# Designing a nanobody against an OmpR/PhoB-type domain

The binder covers a mostly helical surface, with some adjoining loops, on an OmpR/PhoB-type domain-containing protein from an Actinomycetota bacterium. It is a nanobody (VHH) of 119 residues. All structures and binding changes described here are computed, not measured in the lab.

Target sequence: MSSTAPAPSPSLSALSEADLAVLRVLVERSGKITSRDDLNKLAGLSGSQRRCEAVLVNLRKVFGEGAIVTIRRRGWMLDNSVAAVAIALINSL

Starting nanobody: EVQLVESGGGLVQPGGSLRLSCAASGRTSSIDVMGWFRQAPGQEREFVALIFLRDGRTDYSDSAKGRFTISRDNAKNTVYLQMNSLKPEDTGVYFCAAWDLGFNGARYWGQGTQVTVSS

Numbering runs sequentially along each chain and follows no antibody scheme. In the starting complex, the binder's framework lies against target Asn80, Ser81 and Ala84. CDR2 meets target Pro10, Val85, Ala88 and Leu89, while CDR3 reaches target Lys61 to Phe63, Asp79, Ser81 and Val85. Every substitution is made in the binder, on the running best, which is initially the starting nanobody.

## 1. p.Arg107Leu

The p.Arg107Leu variant is predicted to be a worse binder of the target than the running best. In CDR3, Arg107 forms a salt bridge with target Asp79 and a hydrogen bond to target Ser81. A leucine side chain can make neither, which may be why the variant has no reliably modelled pose. The substitution is dropped.

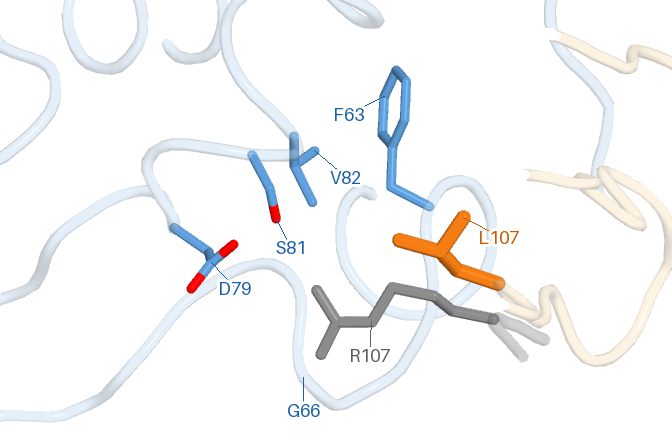
Close-up of p.Arg107Leu, with the old side chain in gray, the new one in orange and target residues, including Asp79 and Ser81, in blue. Each close-up shows one of several predicted models, with close polar atoms joined by dashes; only those that persist from model to model count as bonds in the text.

## 2. p.Asn104Ser + p.Arg107Asn

The computed outcome of p.Asn104Ser + p.Arg107Asn is a large loss of binding. Binder Asn104, also in CDR3, only grazes target Lys61. Asparagine at 107 is polar but short and uncharged, so it cannot keep the salt bridge to target Asp79. That is a plausible cause, although the pose is uncertain and the substitutions are not separated. Neither is kept.

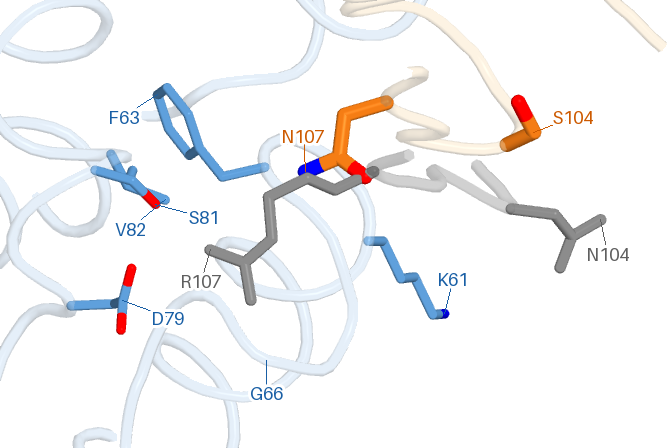
Close-up of p.Asn104Ser + p.Arg107Asn with target Lys61, Asp79 and Ser81.

## 3. p.Trp99Tyr + p.Gly102Arg

For p.Trp99Tyr + p.Gly102Arg, predicted affinity is compromised. In CDR3, Trp99 rests on target Ser81 and Val85, and Gly102 makes a backbone hydrogen bond with target Val62. The variant cannot be placed with confidence. Either a hydroxyl near Val85 or a long side chain replacing glycine could be responsible, and both substitutions are discarded.

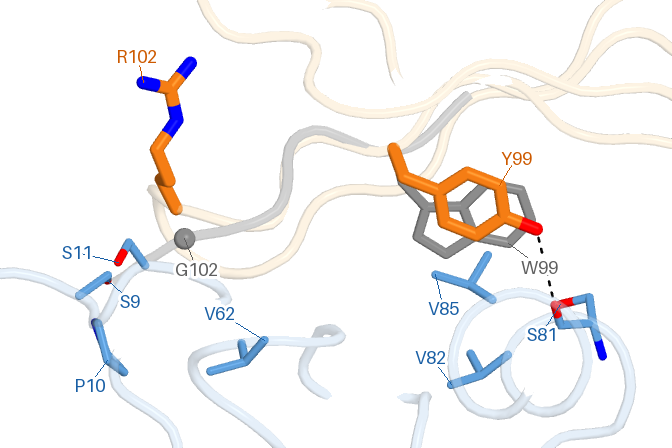
Close-up of p.Trp99Tyr + p.Gly102Arg with target Val62, Ser81 and Val85.

## 4. p.Trp99Arg

The modelled binding outlook for p.Trp99Arg is strongly negative. The binder's broad ring against target Ser81 and Val85 gives way to a flexible, charged side chain, and no dependable pose emerges. This partly nonpolar patch probably accommodates a charge poorly. The running best is unchanged.

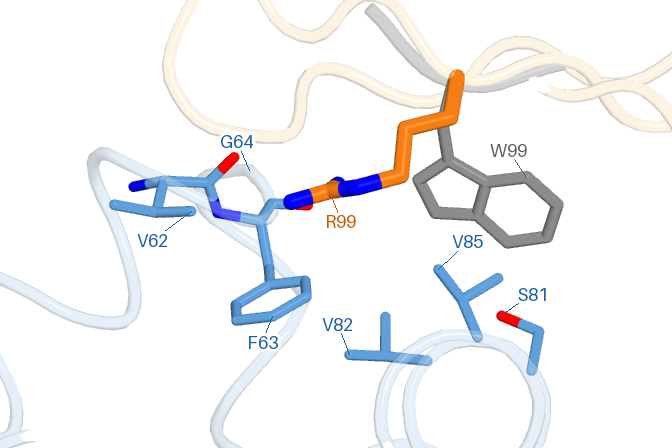
The p.Trp99Arg variant laid onto the earlier design's pose, with target Phe63, Ser81, Val82 and Val85.

## 5. p.Phe52Tyr

Relative to the running best, p.Phe52Tyr is predicted to make the nanobody a far poorer binder. Phe52 in CDR2 sits against target Ala88 and Leu89. Tyrosine adds only a hydroxyl, so its extra length or polarity may be unwelcome beside these nonpolar residues, though there is no trustworthy pose to confirm this. Phe52 stays.

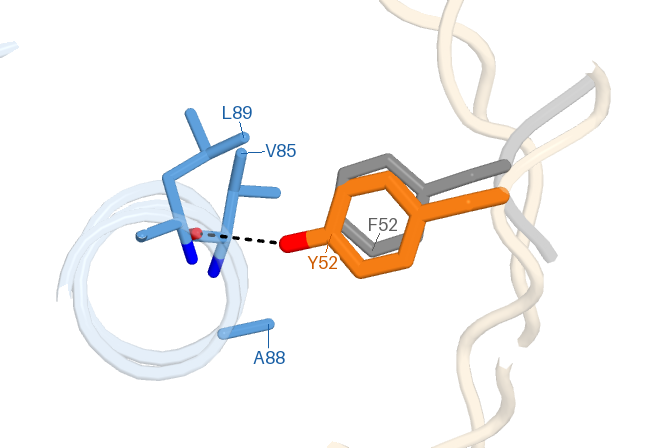
Close-up of p.Phe52Tyr with target Val85, Ala88 and Leu89.

## 6. p.Trp99Phe + p.Phe103Tyr

Carrying p.Trp99Phe + p.Phe103Tyr, the modelled complex appears more stable than the running best. Binder Phe99 covers target Ser81 and Val85 as tryptophan does. Binder Phe103 brushes target Ala14 and Lys61, and Tyr103 brushes only Lys61. Binder Arg107 also gains a hydrogen bond to the backbone of target Glu65 and contact with target Val82. The smaller ring at 99 may let the arginine settle closer, but neither substitution can be credited alone. Both are carried forward.

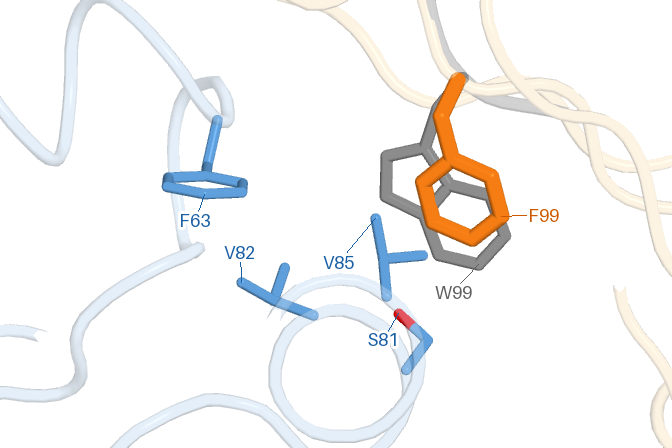
Close-up of p.Trp99Phe with target Phe63, Ser81, Val82 and Val85.

## 7. p.Gly105Ile

The p.Gly105Ile variant is expected to bind far worse than the running best. Gly105 in CDR3 bonds backbone to backbone with target Lys61, whereas Ile105 bonds with target Val62 and leans on Phe63. Binder Leu101 loses its own contact with Phe63, binder Asp59 leaves target Ala88, and binder Arg57 loses its hydrogen bond to target Ser92. Making room for a side chain seems to disturb the wider interface, and the glycine is retained.

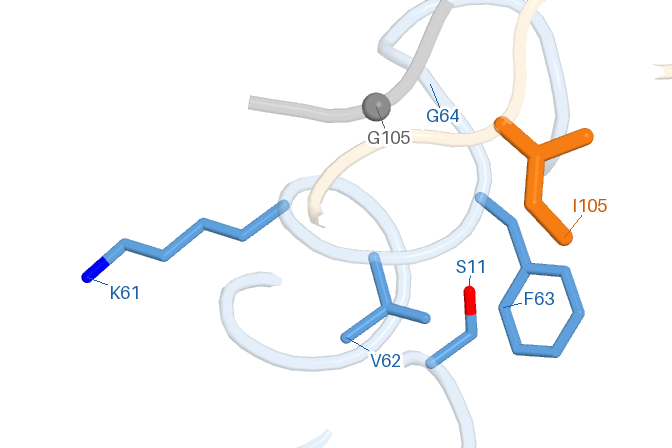
Close-up of p.Gly105Ile with target Lys61, Val62 and Phe63.

## 8. p.Asp32Ile

The predicted outcome of p.Asp32Ile is a loss of binding. Asp32 in CDR1 has marginal contact with target Pro10, and isoleucine finds no lasting partner, so the added hydrophobic surface apparently buys nothing. Binder Arg57 also loses its hold on target Ser92, suggesting an indirect effect. The design is set aside.

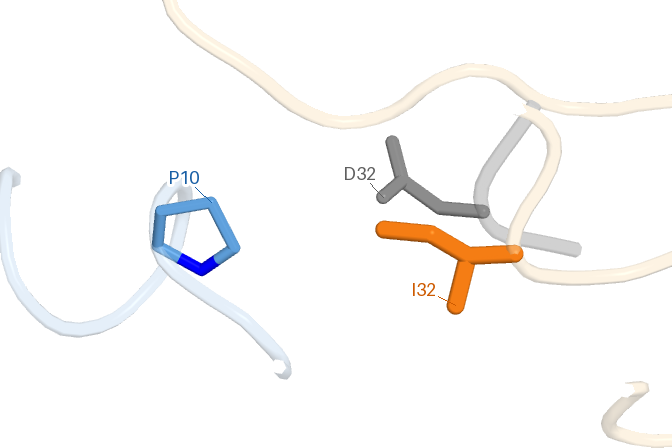
Close-up of p.Asp32Ile with target Pro10.

## 9. p.Phe52Val

With p.Phe52Val, computed affinity is essentially unaltered. The binder's ring against target Ala88 and Leu89 becomes a valine that just reaches Leu89, while binder Leu50 picks up contact with Ala88, perhaps compensating. Read alongside design 5, this suggests that the position tolerates a smaller nonpolar group better than an added hydroxyl. The running best keeps Phe52.

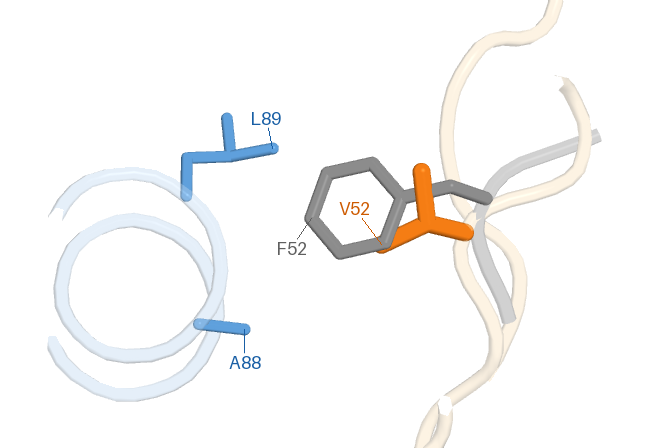
Close-up of p.Phe52Val with target Ala88 and Leu89.

## 10. p.Leu101Phe + p.Gly102Trp

For p.Leu101Phe + p.Gly102Trp, the predicted binding outlook is negative. Leu101 in CDR3 touches target Ser11 and Phe63, while Phe101 touches target Pro10, Phe63 and Val85. Binder Trp102 reaches target Pro8 but lacks glycine's backbone bond with Val62. The hydrogen bonds from binder Gly105 to target Lys61 and binder Arg107 to target Glu65 also disappear. The new packing seems not to repay these losses, and neither substitution is kept.

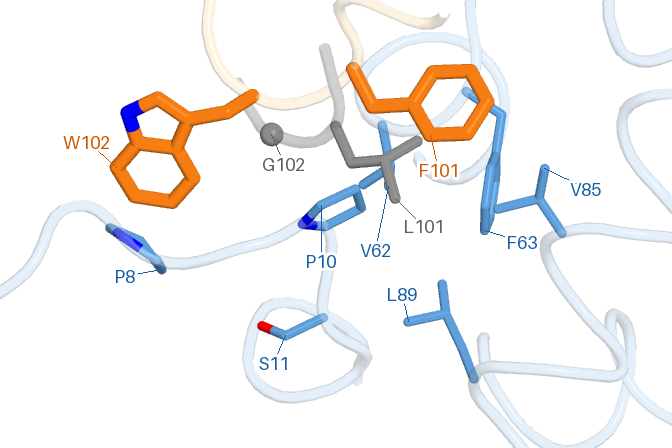
Close-up of p.Leu101Phe + p.Gly102Trp with target Pro8, Pro10, Val62, Phe63 and Val85.

## 11. p.Tyr103Asn

Relative to the running best, p.Tyr103Asn yields a better predicted binder. Both the old and the new CDR3 residue merely skim target Lys61, so the contacts do not explain the gain. A small polar side chain may simply suit this part of the loop better than a ring. Asn103 joins Phe99 in the running best.

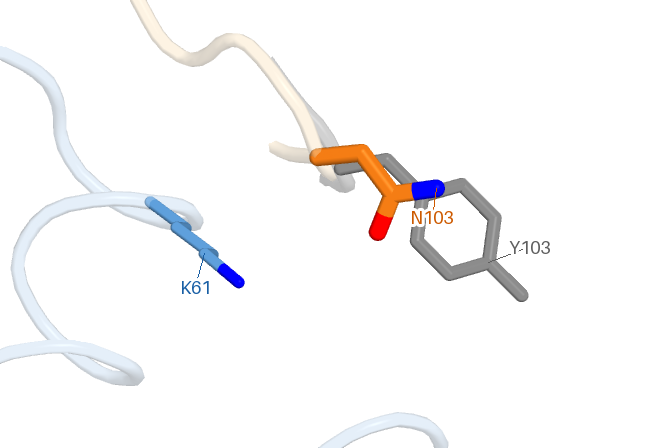
Close-up of p.Tyr103Asn with target Lys61.

## 12. p.Gly102Asn + p.Asn103Arg

Carrying p.Gly102Asn + p.Asn103Arg, the computed complex appears less stable than the running best. Neither new residue holds a steady contact, so the backbone bond to target Val62 and the light touch on Lys61 are gone. The binder shifts: its Leu101 leaves target Ser11 and Phe63, its Arg54 moves from target Pro10 to Ala7, and its Asp32 and Phe52 settle against Pro10. Losing glycine may reshape the loop, though the arginine could also contribute. Both are dropped.

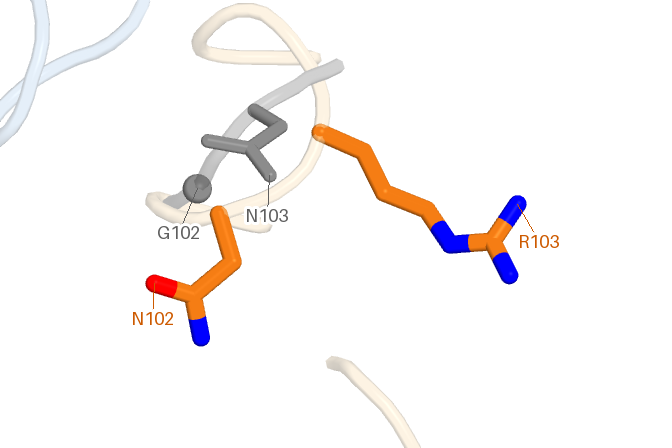
Close-up of p.Gly102Asn + p.Asn103Arg, with the old binder laid onto the new pose.

## 13. p.Gly105Arg

The p.Gly105Arg variant is modelled as a much worse binder than the running best. The backbone bond with target Lys61 vanishes, and arginine makes no stable contact in return. Binder Leu101 gains target Val85, while binder Arg54 loses target Pro10. Since side chains as different as isoleucine and arginine both fare badly, the loop probably needs glycine's small size or backbone freedom. Gly105 stays.

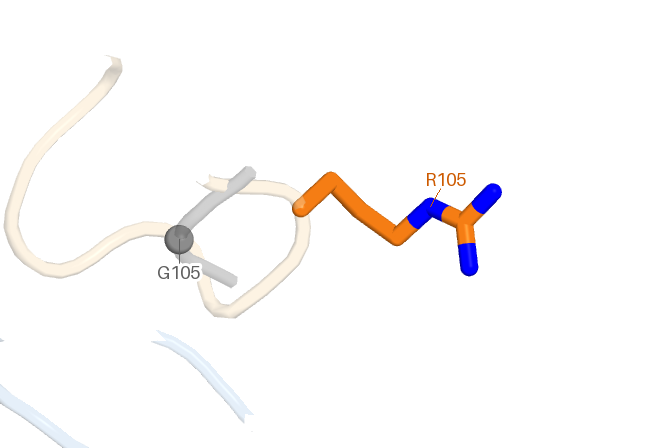
Close-up of p.Gly105Arg, with the old binder laid onto the new pose.

## 14. p.Arg57Trp

The expected outcome of p.Arg57Trp is a large loss of binding. Arg57 in CDR2 hydrogen-bonds to the backbone of target Ala88 and to Ser92, against which it also lies. Tryptophan rests on target Ala88 and Asn91 without those bonds. Binder Arg54, Asp59 and Leu101 lose target Pro10, Ala88 and Ser11, respectively, although binder Leu50 gains Ala88 and Leu101 gains Val85. The rigid ring may push the interface out of its preferred fit, and it is not carried forward.

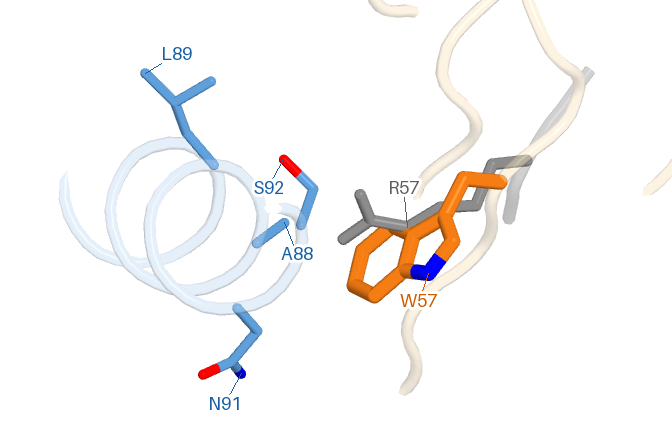
Close-up of p.Arg57Trp with target Ala88, Asn91 and Ser92.

## 15. p.Val33Thr

For p.Val33Thr, predicted affinity is severely compromised. Val33 in CDR1 nestles against target Val85, a contact that threonine does not sustain. Binder Leu101 trades target Ser11 for Val85, binder Arg54 leaves target Pro10, and binder Gly105 loses its bond with target Lys61. Valine and threonine are similar in shape, so the likely problem is a hydroxyl replacing a methyl at a nonpolar contact. Val33 remains.

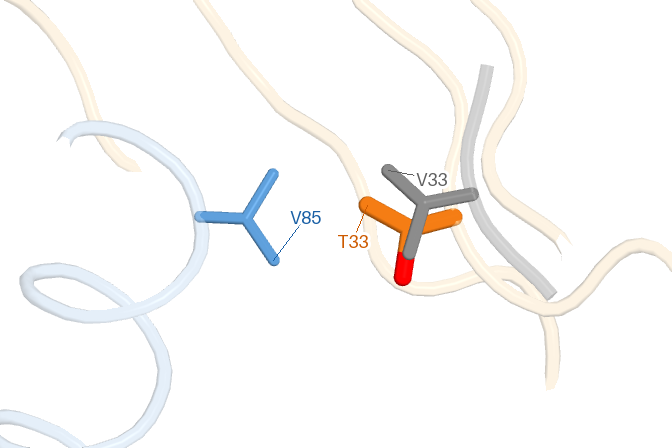
Close-up of p.Val33Thr with target Val85.

## 16. p.Arg107Tyr

The computed binding outlook for p.Arg107Tyr is strongly negative. In the running best, binder Arg107 pairs with target Asp79, lies against Val82, and hydrogen-bonds to Ser81 and the backbones of Glu65 and Gly66. Tyrosine preserves only the Gly66 bond and the Val82 contact, and binder Arg57 also loses its packing against target Ser92. As in designs 1 and 2, a neutral residue seems unable to serve this acidic, oxygen-rich site. Arg107 is kept.

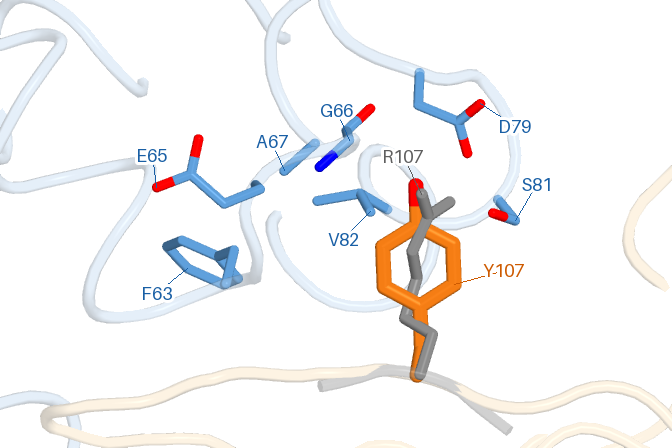
Close-up of p.Arg107Tyr with target Glu65, Gly66, Asp79, Ser81 and Val82.

## 17. p.Asp100Arg

Relative to the running best, p.Asp100Arg is predicted to make the nanobody a better binder. Either residue at this CDR3 position has only glancing contact with target Val62, but neighbouring binder Leu101 now also reaches target Val85. The charge reversal may adjust the loop or its electrostatics, although the contacts do not settle the cause. This design becomes the running best.

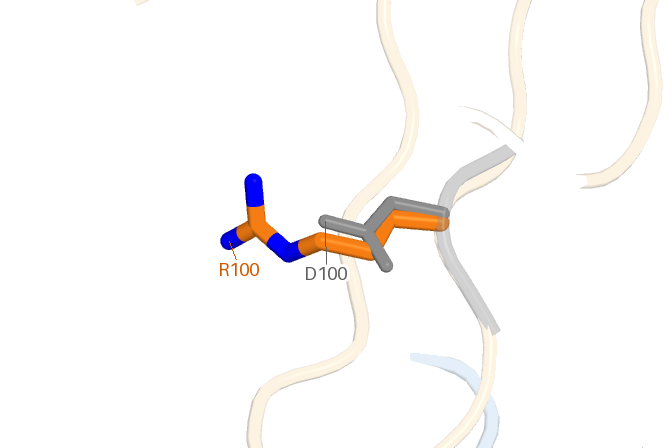
Close-up of p.Asp100Arg in the binder.

## 18. p.Arg57Ser

Carrying p.Arg57Ser, the modelled complex appears about as stable as the running best. Binder Arg57 bonds to the backbone of target Ala88 and lies against Ser92, while serine has no persistent contact. Those interactions therefore look dispensable, and the loss in design 14 more likely reflects tryptophan's bulk than arginine's absence. The running best retains Arg57.

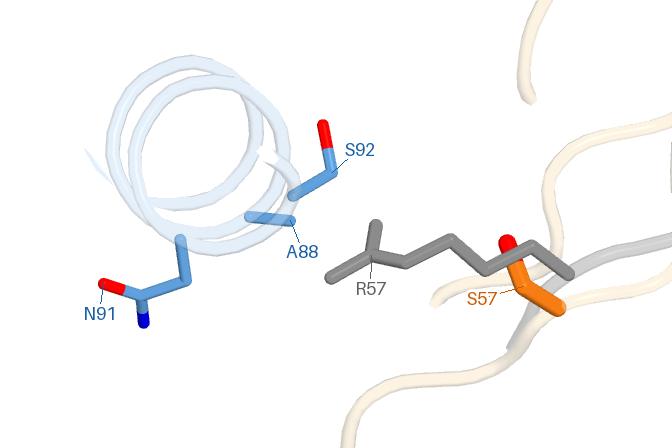
Close-up of p.Arg57Ser with target Ala88, Asn91 and Ser92.

## The best design

Design 17 is the best overall, differing from the start by p.Trp99Phe + p.Asp100Arg + p.Phe103Asn, all in CDR3. It is predicted to bind far better than the starting nanobody, and its interface is modelled with confidence.

Final sequence: EVQLVESGGGLVQPGGSLRLSCAASGRTSSIDVMGWFRQAPGQEREFVALIFLRDGRTDYSDSAKGRFTISRDNAKNTVYLQMNSLKPEDTGVYFCAAFRLGNNGARYWGQGTQVTVSS

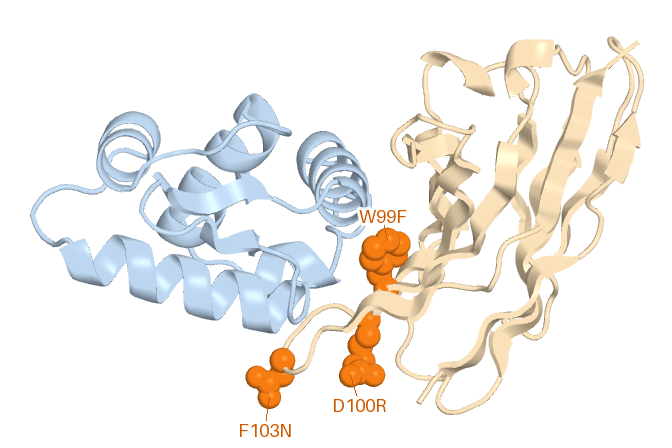
The whole final complex, with the target in pale blue, the binder in pale orange and the side chains that differ from the start as orange spheres.

## What this target wants from a binder

The predictions favor nonpolar cover for the target helix from Ser81 to Leu89. Binder Phe37, Phe47, Leu50 and Trp109 supply part of it, though none is varied here. Valine suits binder position 33, phenylalanine or valine suits 52, and Leu101 bridges target Ser11, Phe63 and Val85. At binder position 99 an aromatic ring is favored, with phenylalanine's advantage seen only in a paired substitution.

The favored polar anchors are binder Arg107, facing target Asp79 and Ser81, and binder Gly102 and Gly105, whose backbones bond with target Val62 and Lys61. The case for Gly105 is firmer, because Gly102 is never changed alone. Nearby CDR3 positions with little target contact offer room for predicted gains, with arginine preferred at 100 and asparagine at 103.

The predictions argue against neutral replacements at binder position 107, arginine at 99, hydroxyls at 33 or 52, bulky residues in place of either glycine, and tryptophan at 57, where a small serine is tolerated.